The starting design is a 73-residue minibinder that lays its second and third helices against its target, a tautomerase. All structures and binding outcomes described here are computed, not measured.

Target sequence: MPSTLIEVRTRHDREVETGMIDAVHDALVAAFRIPEADKHIRLVVHEPERFAVPPTLTSPELYTLVIVDCFAGRSVDAKRRLYREITERLGAFAIPADHVTVIVRDIPTESWGIRAGQAACDVDLGFTVDV

Starting binder: SINLGFPVSPEVAKKYERLRERLKELAAKYPKMEIYYRGAKILMKMAKSPEHFERLLKAQEANVERKEKRLAQ

In silico complex, binder last:
Amino acid sequence: MPSTLIEVRTRHDREVETGMIDAVHDALVAAFRIPEADKHIRLVVHEPERFAVPPTLTSPELYTLVIVDCFAGRSVDAKRRLYREITERLGAFAIPADHVTVIVRDIPTESWGIRAGQAACDVDLGFTVDV
Amino acid sequence: SINLGFPVSPEVAKKYERLRERLKELAAKYPKMEIYYRGAKILMKMAKSPEHFERLLKAQEANVERKEKRLAQ
């Protein structure tokens, strides 16, 4: 069950923001093989003065950071696919490929509180994480 | 047609319309290009000025070219 945070430096129109959220979710479905309904994504807009980026970026206002917290166990190949899928899908919004950073944080199931306050390691998840 | 809330040069308007036509053709050939075709209209909602719109167009042309090359492999 990934929980994802998208951090940007520019406020966009609602359709753009929804499109970015959907693009990242679709990348997670494609790369991590999660159910389509398993959507847990937040978008946070920082003031540009509070979000420093490399001065050499051609479009620094478009820098996009995606932080994915997920159950530990996905292969490096699944992660490589995720990075590509996120970058390419965000490209639909004119975000240059080198303006996207993705961080995946593998979190063991005992560190997830889900399904009414249970540790995820104690719950039958109905699937395997090791794709 | 372009509706930006500020004017752009005829040259820029032609570049945008050419990009949209190319994306329509690419999306017909490659389903994975559909997101880029839908995204082309969103560029107008992202642009803050004529100069910003030109940067967005240039970045999008590069993104489209990159994705098209991958799909053709």

On binder helix 2, I35 and Y36 lie along target residues E88 to A92, I42 and M46 cover target V16 and F93, and K45 pairs with target E15. On helix 3, H52 and R55 engage target E61, Q60 and N63 hydrogen-bond to the target backbone between G91 and I95, and K67 and R70 form salt bridges with target E88. Each variant is made from, and compared with, the best design so far, called the incumbent.

## Variant 1: Y36→E

Y36→E in the binder is expected to lower affinity sharply. The tyrosine hydrogen-bonds to the backbone of target E88 and rests on G91 and A92; with glutamate, no reliable pose emerges. Losing the ring and placing an acid beside E88 may both contribute.

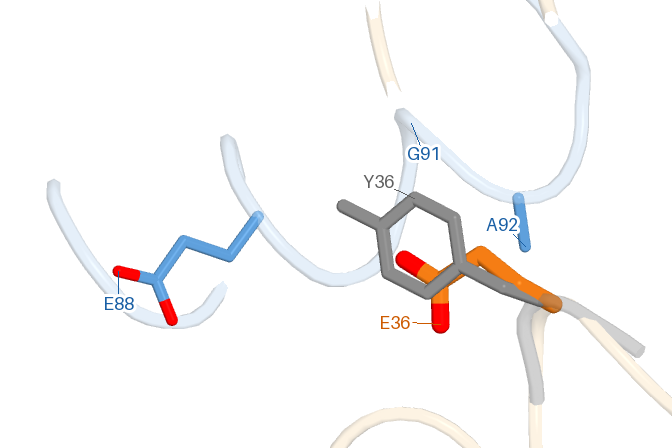
Y36→E beside target E88, G91 and A92, with the old side chain gray, the new one orange and target residues blue. Throughout, dashed lines are the polar contacts of just the one model drawn; the text counts only contacts that most of the models share.

## Variant 2: R70→K

If R70→K is made, binding is likely to be much poorer. The arginine lies against target R84, despite their like charges, and pairs with E88. Lysine keeps the charge, yet the binder cannot be placed with confidence, suggesting that arginine's reach or flat guanidinium group matters.

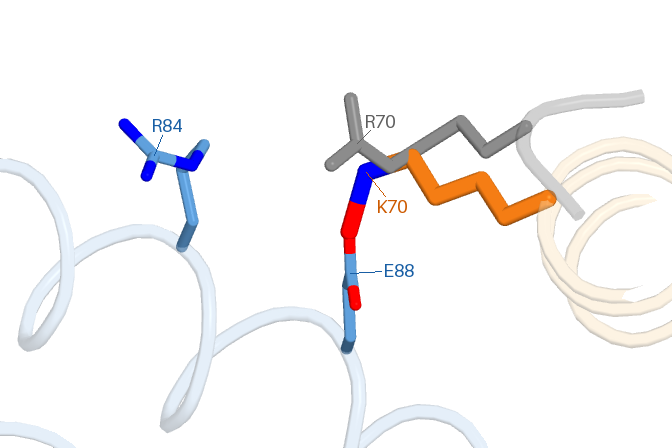
R70→K with target R84 and E88.

## Variant 3: I42→L

The I42→L variant is predicted to bind the target better. Leucine keeps this helix 2 position against target V16 and F93 and also reaches E15. Branching one carbon farther from the backbone probably lets the same nonpolar volume fit more closely. This variant becomes the incumbent.

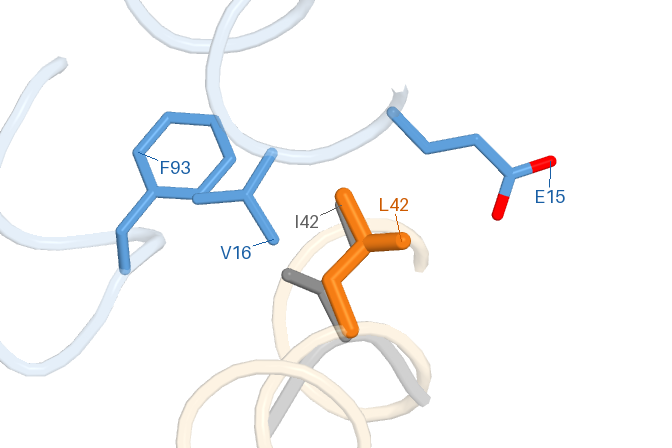
I42→L with target E15, V16 and F93.

## Variant 4: Y36→K

Y36→K, when placed in the incumbent, shifts predicted binding very unfavorably. Tyrosine's contacts with target E88, G91 and A92 give way to an uncertain pose. A positive charge might complement E88, but a flexible lysine is apparently no substitute for a flat ring.

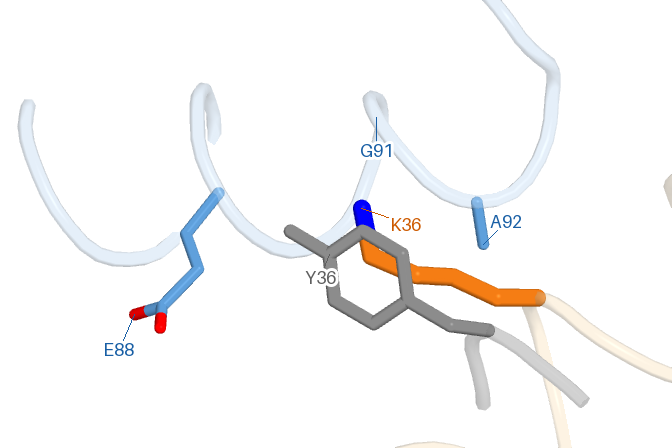
Y36→K with target E88, G91 and A92.

## Variant 5: Y36→R

Y36→R is expected to weaken the complex greatly. Arginine, like tyrosine, offers a planar group that could donate a hydrogen bond to the backbone of target E88, yet no dependable arrangement is found. The surface at target G91 and A92 seems to prefer an uncharged aromatic partner.

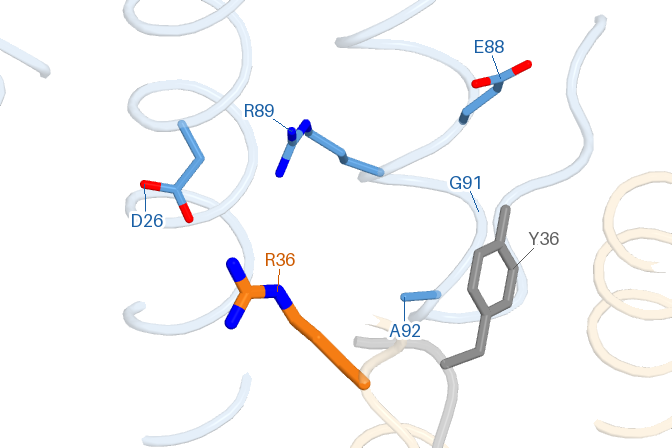
Y36→R laid onto the earlier design's pose, with target D26, E88, R89, G91 and A92.

## Variant 6: R70→M

The R70→M variant is modelled to bind less tightly than the incumbent. Arginine leans on target R84 and forms a salt bridge with E88, whereas methionine only grazes E88. A long but neutral side chain cannot supply that ion pair, which probably accounts for part of the loss.

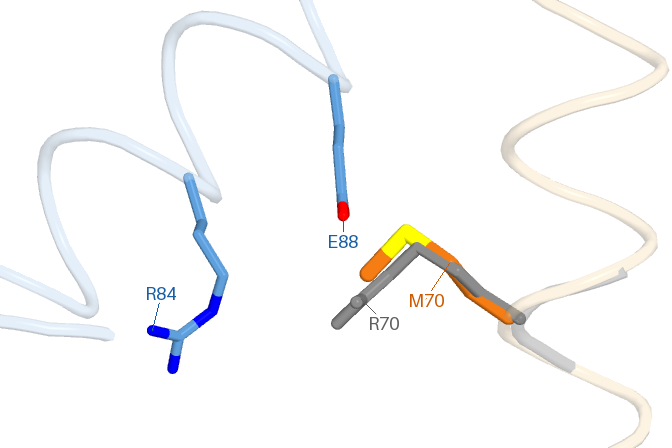
R70→M with target R84 and E88.

## Variant 7: K32→E

K32→E in binder helix 2 is expected to raise affinity for the target. Neither residue makes a lasting target contact, although binder R70 now also packs against target E88. The effect may be indirect, and the contacts do not establish its cause. E32 joins L42 in the incumbent.

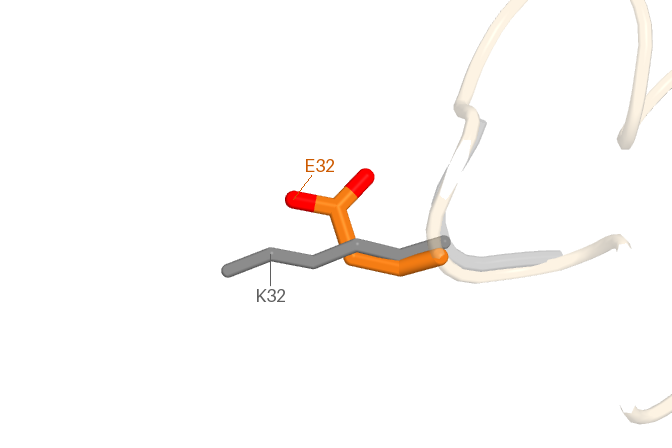
K32→E, with no target residue close enough to be drawn.

## Variant 8: N63→Y

If N63→Y is made, binding is likely to be far poorer. From helix 3, the compact asparagine touches target G91 and hydrogen-bonds to the backbone of G91 and I95. With tyrosine the pose is unresolved, plausibly because the ring crowds this site and cannot reproduce the amide's bonds.

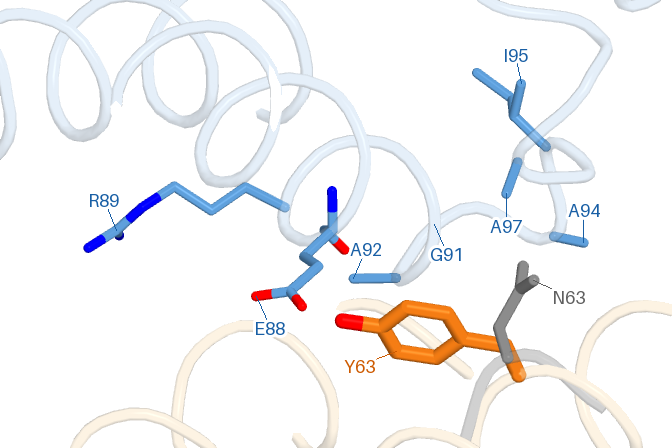
N63→Y laid onto the earlier design's pose, with target residues including G91, A94 and I95.

## Variant 9: Y36→R with E32

The Y36→R variant, now carrying E32, is predicted to bind much worse. Once more, no trustworthy pose replaces tyrosine's fit against target E88, G91 and A92. An acid one helical turn away in the binder does not appear to make arginine acceptable.

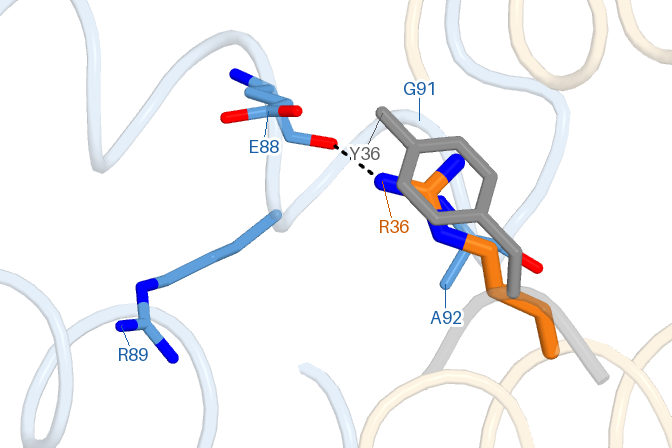
Y36→R with target E88, R89, G91 and A92.

## Variant 10: N63→W

N63→W, when placed in the incumbent, brings a large unfavorable shift in computed binding. Asparagine bridges the backbone of target G91 and I95, while tryptophan leaves the binder's placement in doubt. The indole can donate a hydrogen bond but, like tyrosine, is probably too bulky for so close an approach.

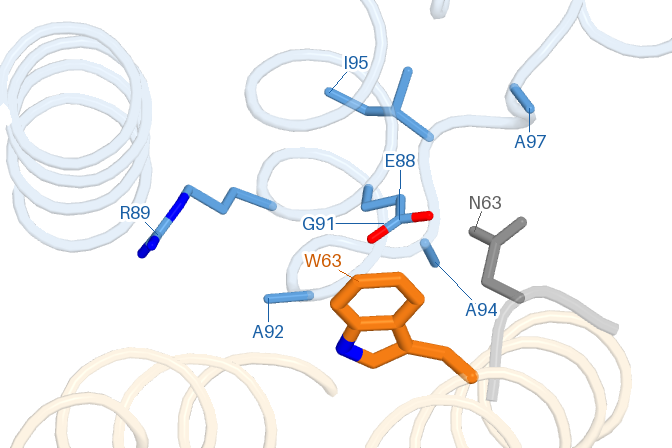
N63→W with target residues including G91, A92, A94 and I95.

## Variant 11: I35→D

I35→D is expected to strengthen the complex. On helix 2, isoleucine sits against target A23, R89 and A92, while aspartate only brushes the latter two. Binder Y36 gains packing on target E88, but binder E32 comes near the like charges of target E85 and E88. Binder L42 and Q60 lose packing on target V16 and A92 respectively, and binder K45 loses a salt bridge to target D13.

Attraction between the aspartate and target R89 may help, but these mixed changes do not explain the gain. D35 is carried forward with E32 and L42.

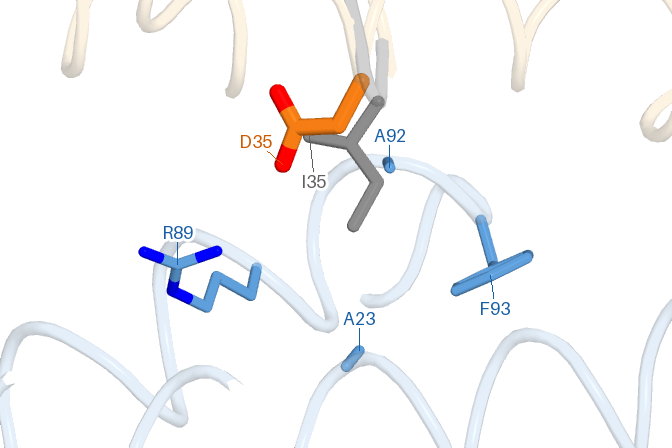
I35→D with target A23, R89, A92 and F93.

## Variant 12: G39→Y

The G39→Y variant is modelled to bind far less tightly than the incumbent. Glycine, on helix 2, scarcely meets target A92. Tyrosine reaches target G19 and F93, but binder Y36 loses its packing on target E88. The added bulk may keep the helix from seating properly, outweighing the new contacts.

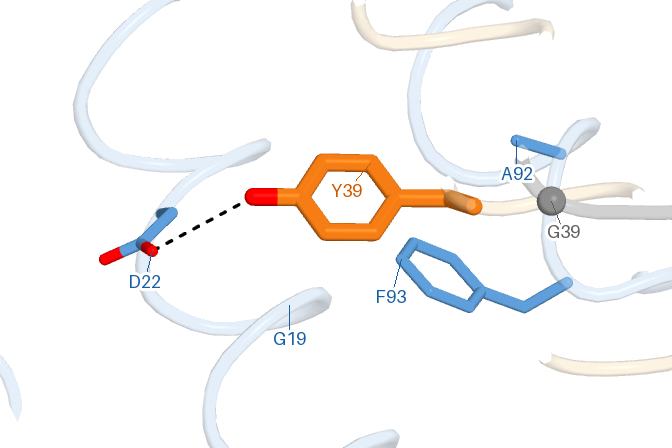
G39→Y with target G19, D22, A92 and F93.

## Variant 13: Y36→R with E32 and D35

Y36→R in the binder that now carries D35 is expected to lower affinity. Here arginine keeps the hydrogen bond to the backbone of target E88 and the packing on G91 and A92, and exchanges packing on E88 for a salt bridge. Among other shifts, binder L42 regains target V16 and binder L43 loses target F93. Since the hydrogen bond survives, the comparison suggests that tyrosine's ring itself contributes.

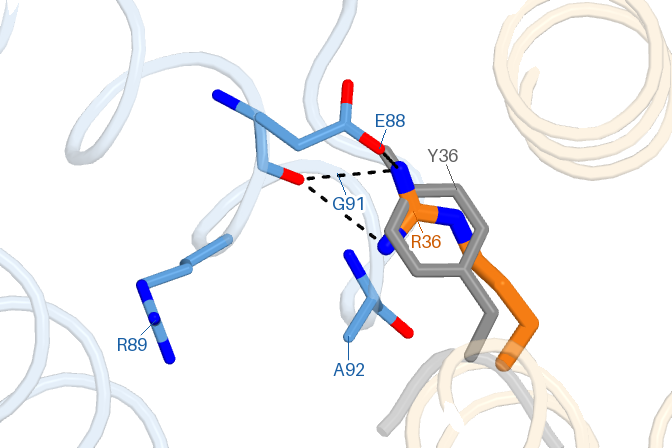
Y36→R with target E88, R89, G91 and A92.

## Variant 14: R70→G

If R70→G is made, binding is likely to be poorer. Glycine gives up the packing on target R84 and E88 and the salt bridge to E88, and may also loosen helix 3. Contacts recovered elsewhere, including a salt bridge from binder K45 to target D13, apparently do not compensate.

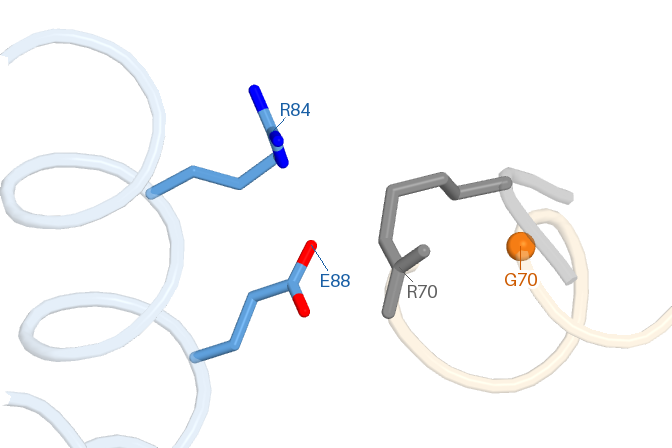
R70→G with target R84 and E88.

## Variant 15: P10→E

The P10→E variant is predicted to bind about as well as the incumbent. Neither residue at this helix 1 position holds a contact with the target. A new hydrogen bond from binder K48 to the backbone of target R11 brings no evident advantage, and the substitution is not kept.

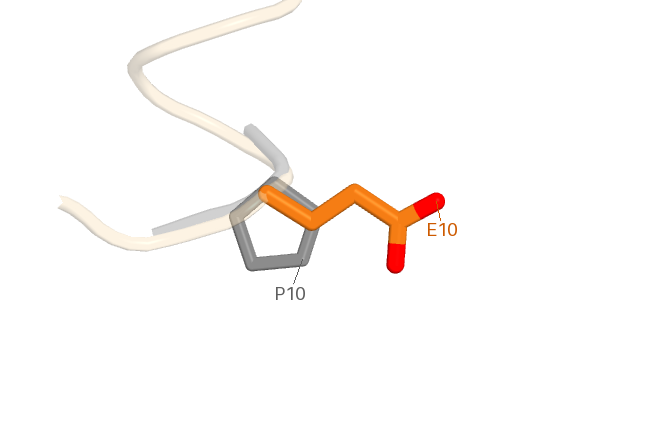
P10→E, with no target residue close enough to be drawn.

## Variant 16: R66→G

R66→G, when placed in the incumbent, leaves predicted binding roughly where it was. Arginine extends from helix 3 to rest on target A97, while glycine makes no persistent contact. That packing therefore seems to contribute little. The incumbent retains R66.

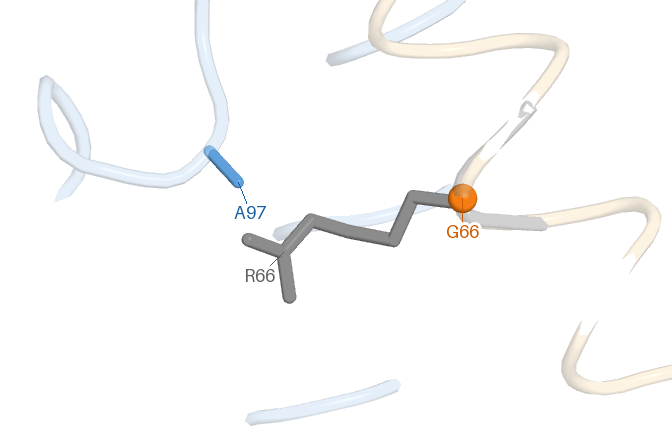
R66→G with target A97.

## Variant 17: K48→R

K48→R is expected to leave the strength of the complex essentially unchanged. In this binder loop, lysine skims target T10 and R11, and arginine skims only T10. Exchanging one positive side chain for another at so marginal a contact plausibly matters little, and the incumbent stands.

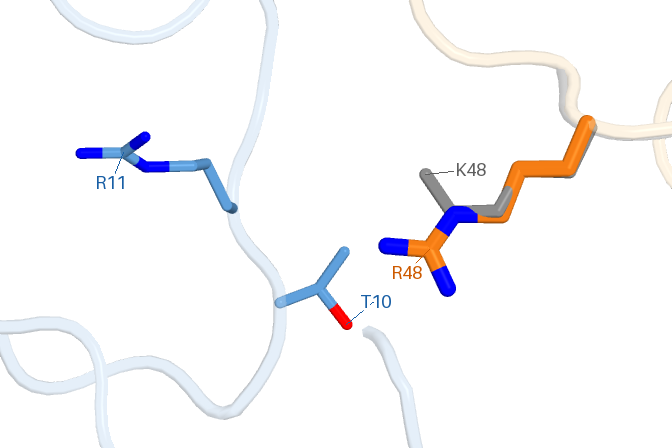
K48→R with target T10 and R11.

## What the target asks of a binder

The best design overall is variant 11, which combines K32→E, I35→D and I42→L. It is predicted to bind far better than the starting design, and its interface is modelled with confidence.

Final binder: SINLGFPVSPEVAKKYERLRERLKELAAKYPEMEDYYRGAKLLMKMAKSPEHFERLLKAQEANVERKEKRLAQ

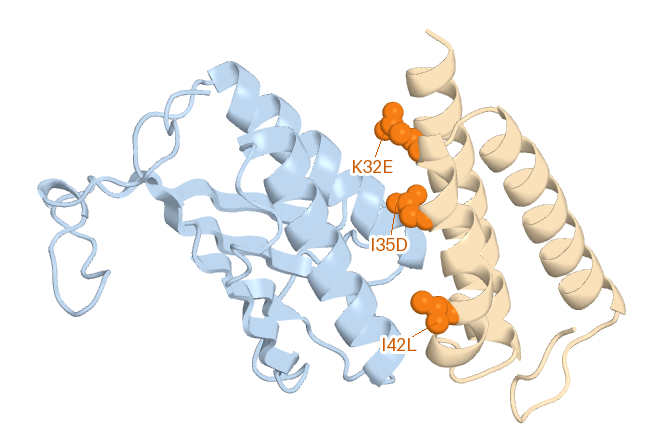
The whole final complex, with the target pale blue, the binder pale orange and the side chains that differ from the start as orange spheres.

The predictions favor three binder anchors along the target stretch from R84 to I95. Position 36 calls for tyrosine, which covers target G91 and A92 and bonds to the backbone of E88. Position 63 calls for a small amide that bridges the target backbone at G91 and I95. Position 70 calls for arginine, which lies on target R84 and pairs with E88.

Around these anchors, the predictions favor leucine over isoleucine at binder position 42, against target E15 and F93, and acidic residues at 32 and 35, for reasons the contacts leave open. Binder M46 and Q60 also contact the target in the final model, but their importance is untested. Positions 10, 48 and 66 each tolerate the one substitution tried. The changes to avoid, on these predictions, are charged residues at 36, large aromatic rings at 39 or 63, and replacement of arginine at 70, even by lysine.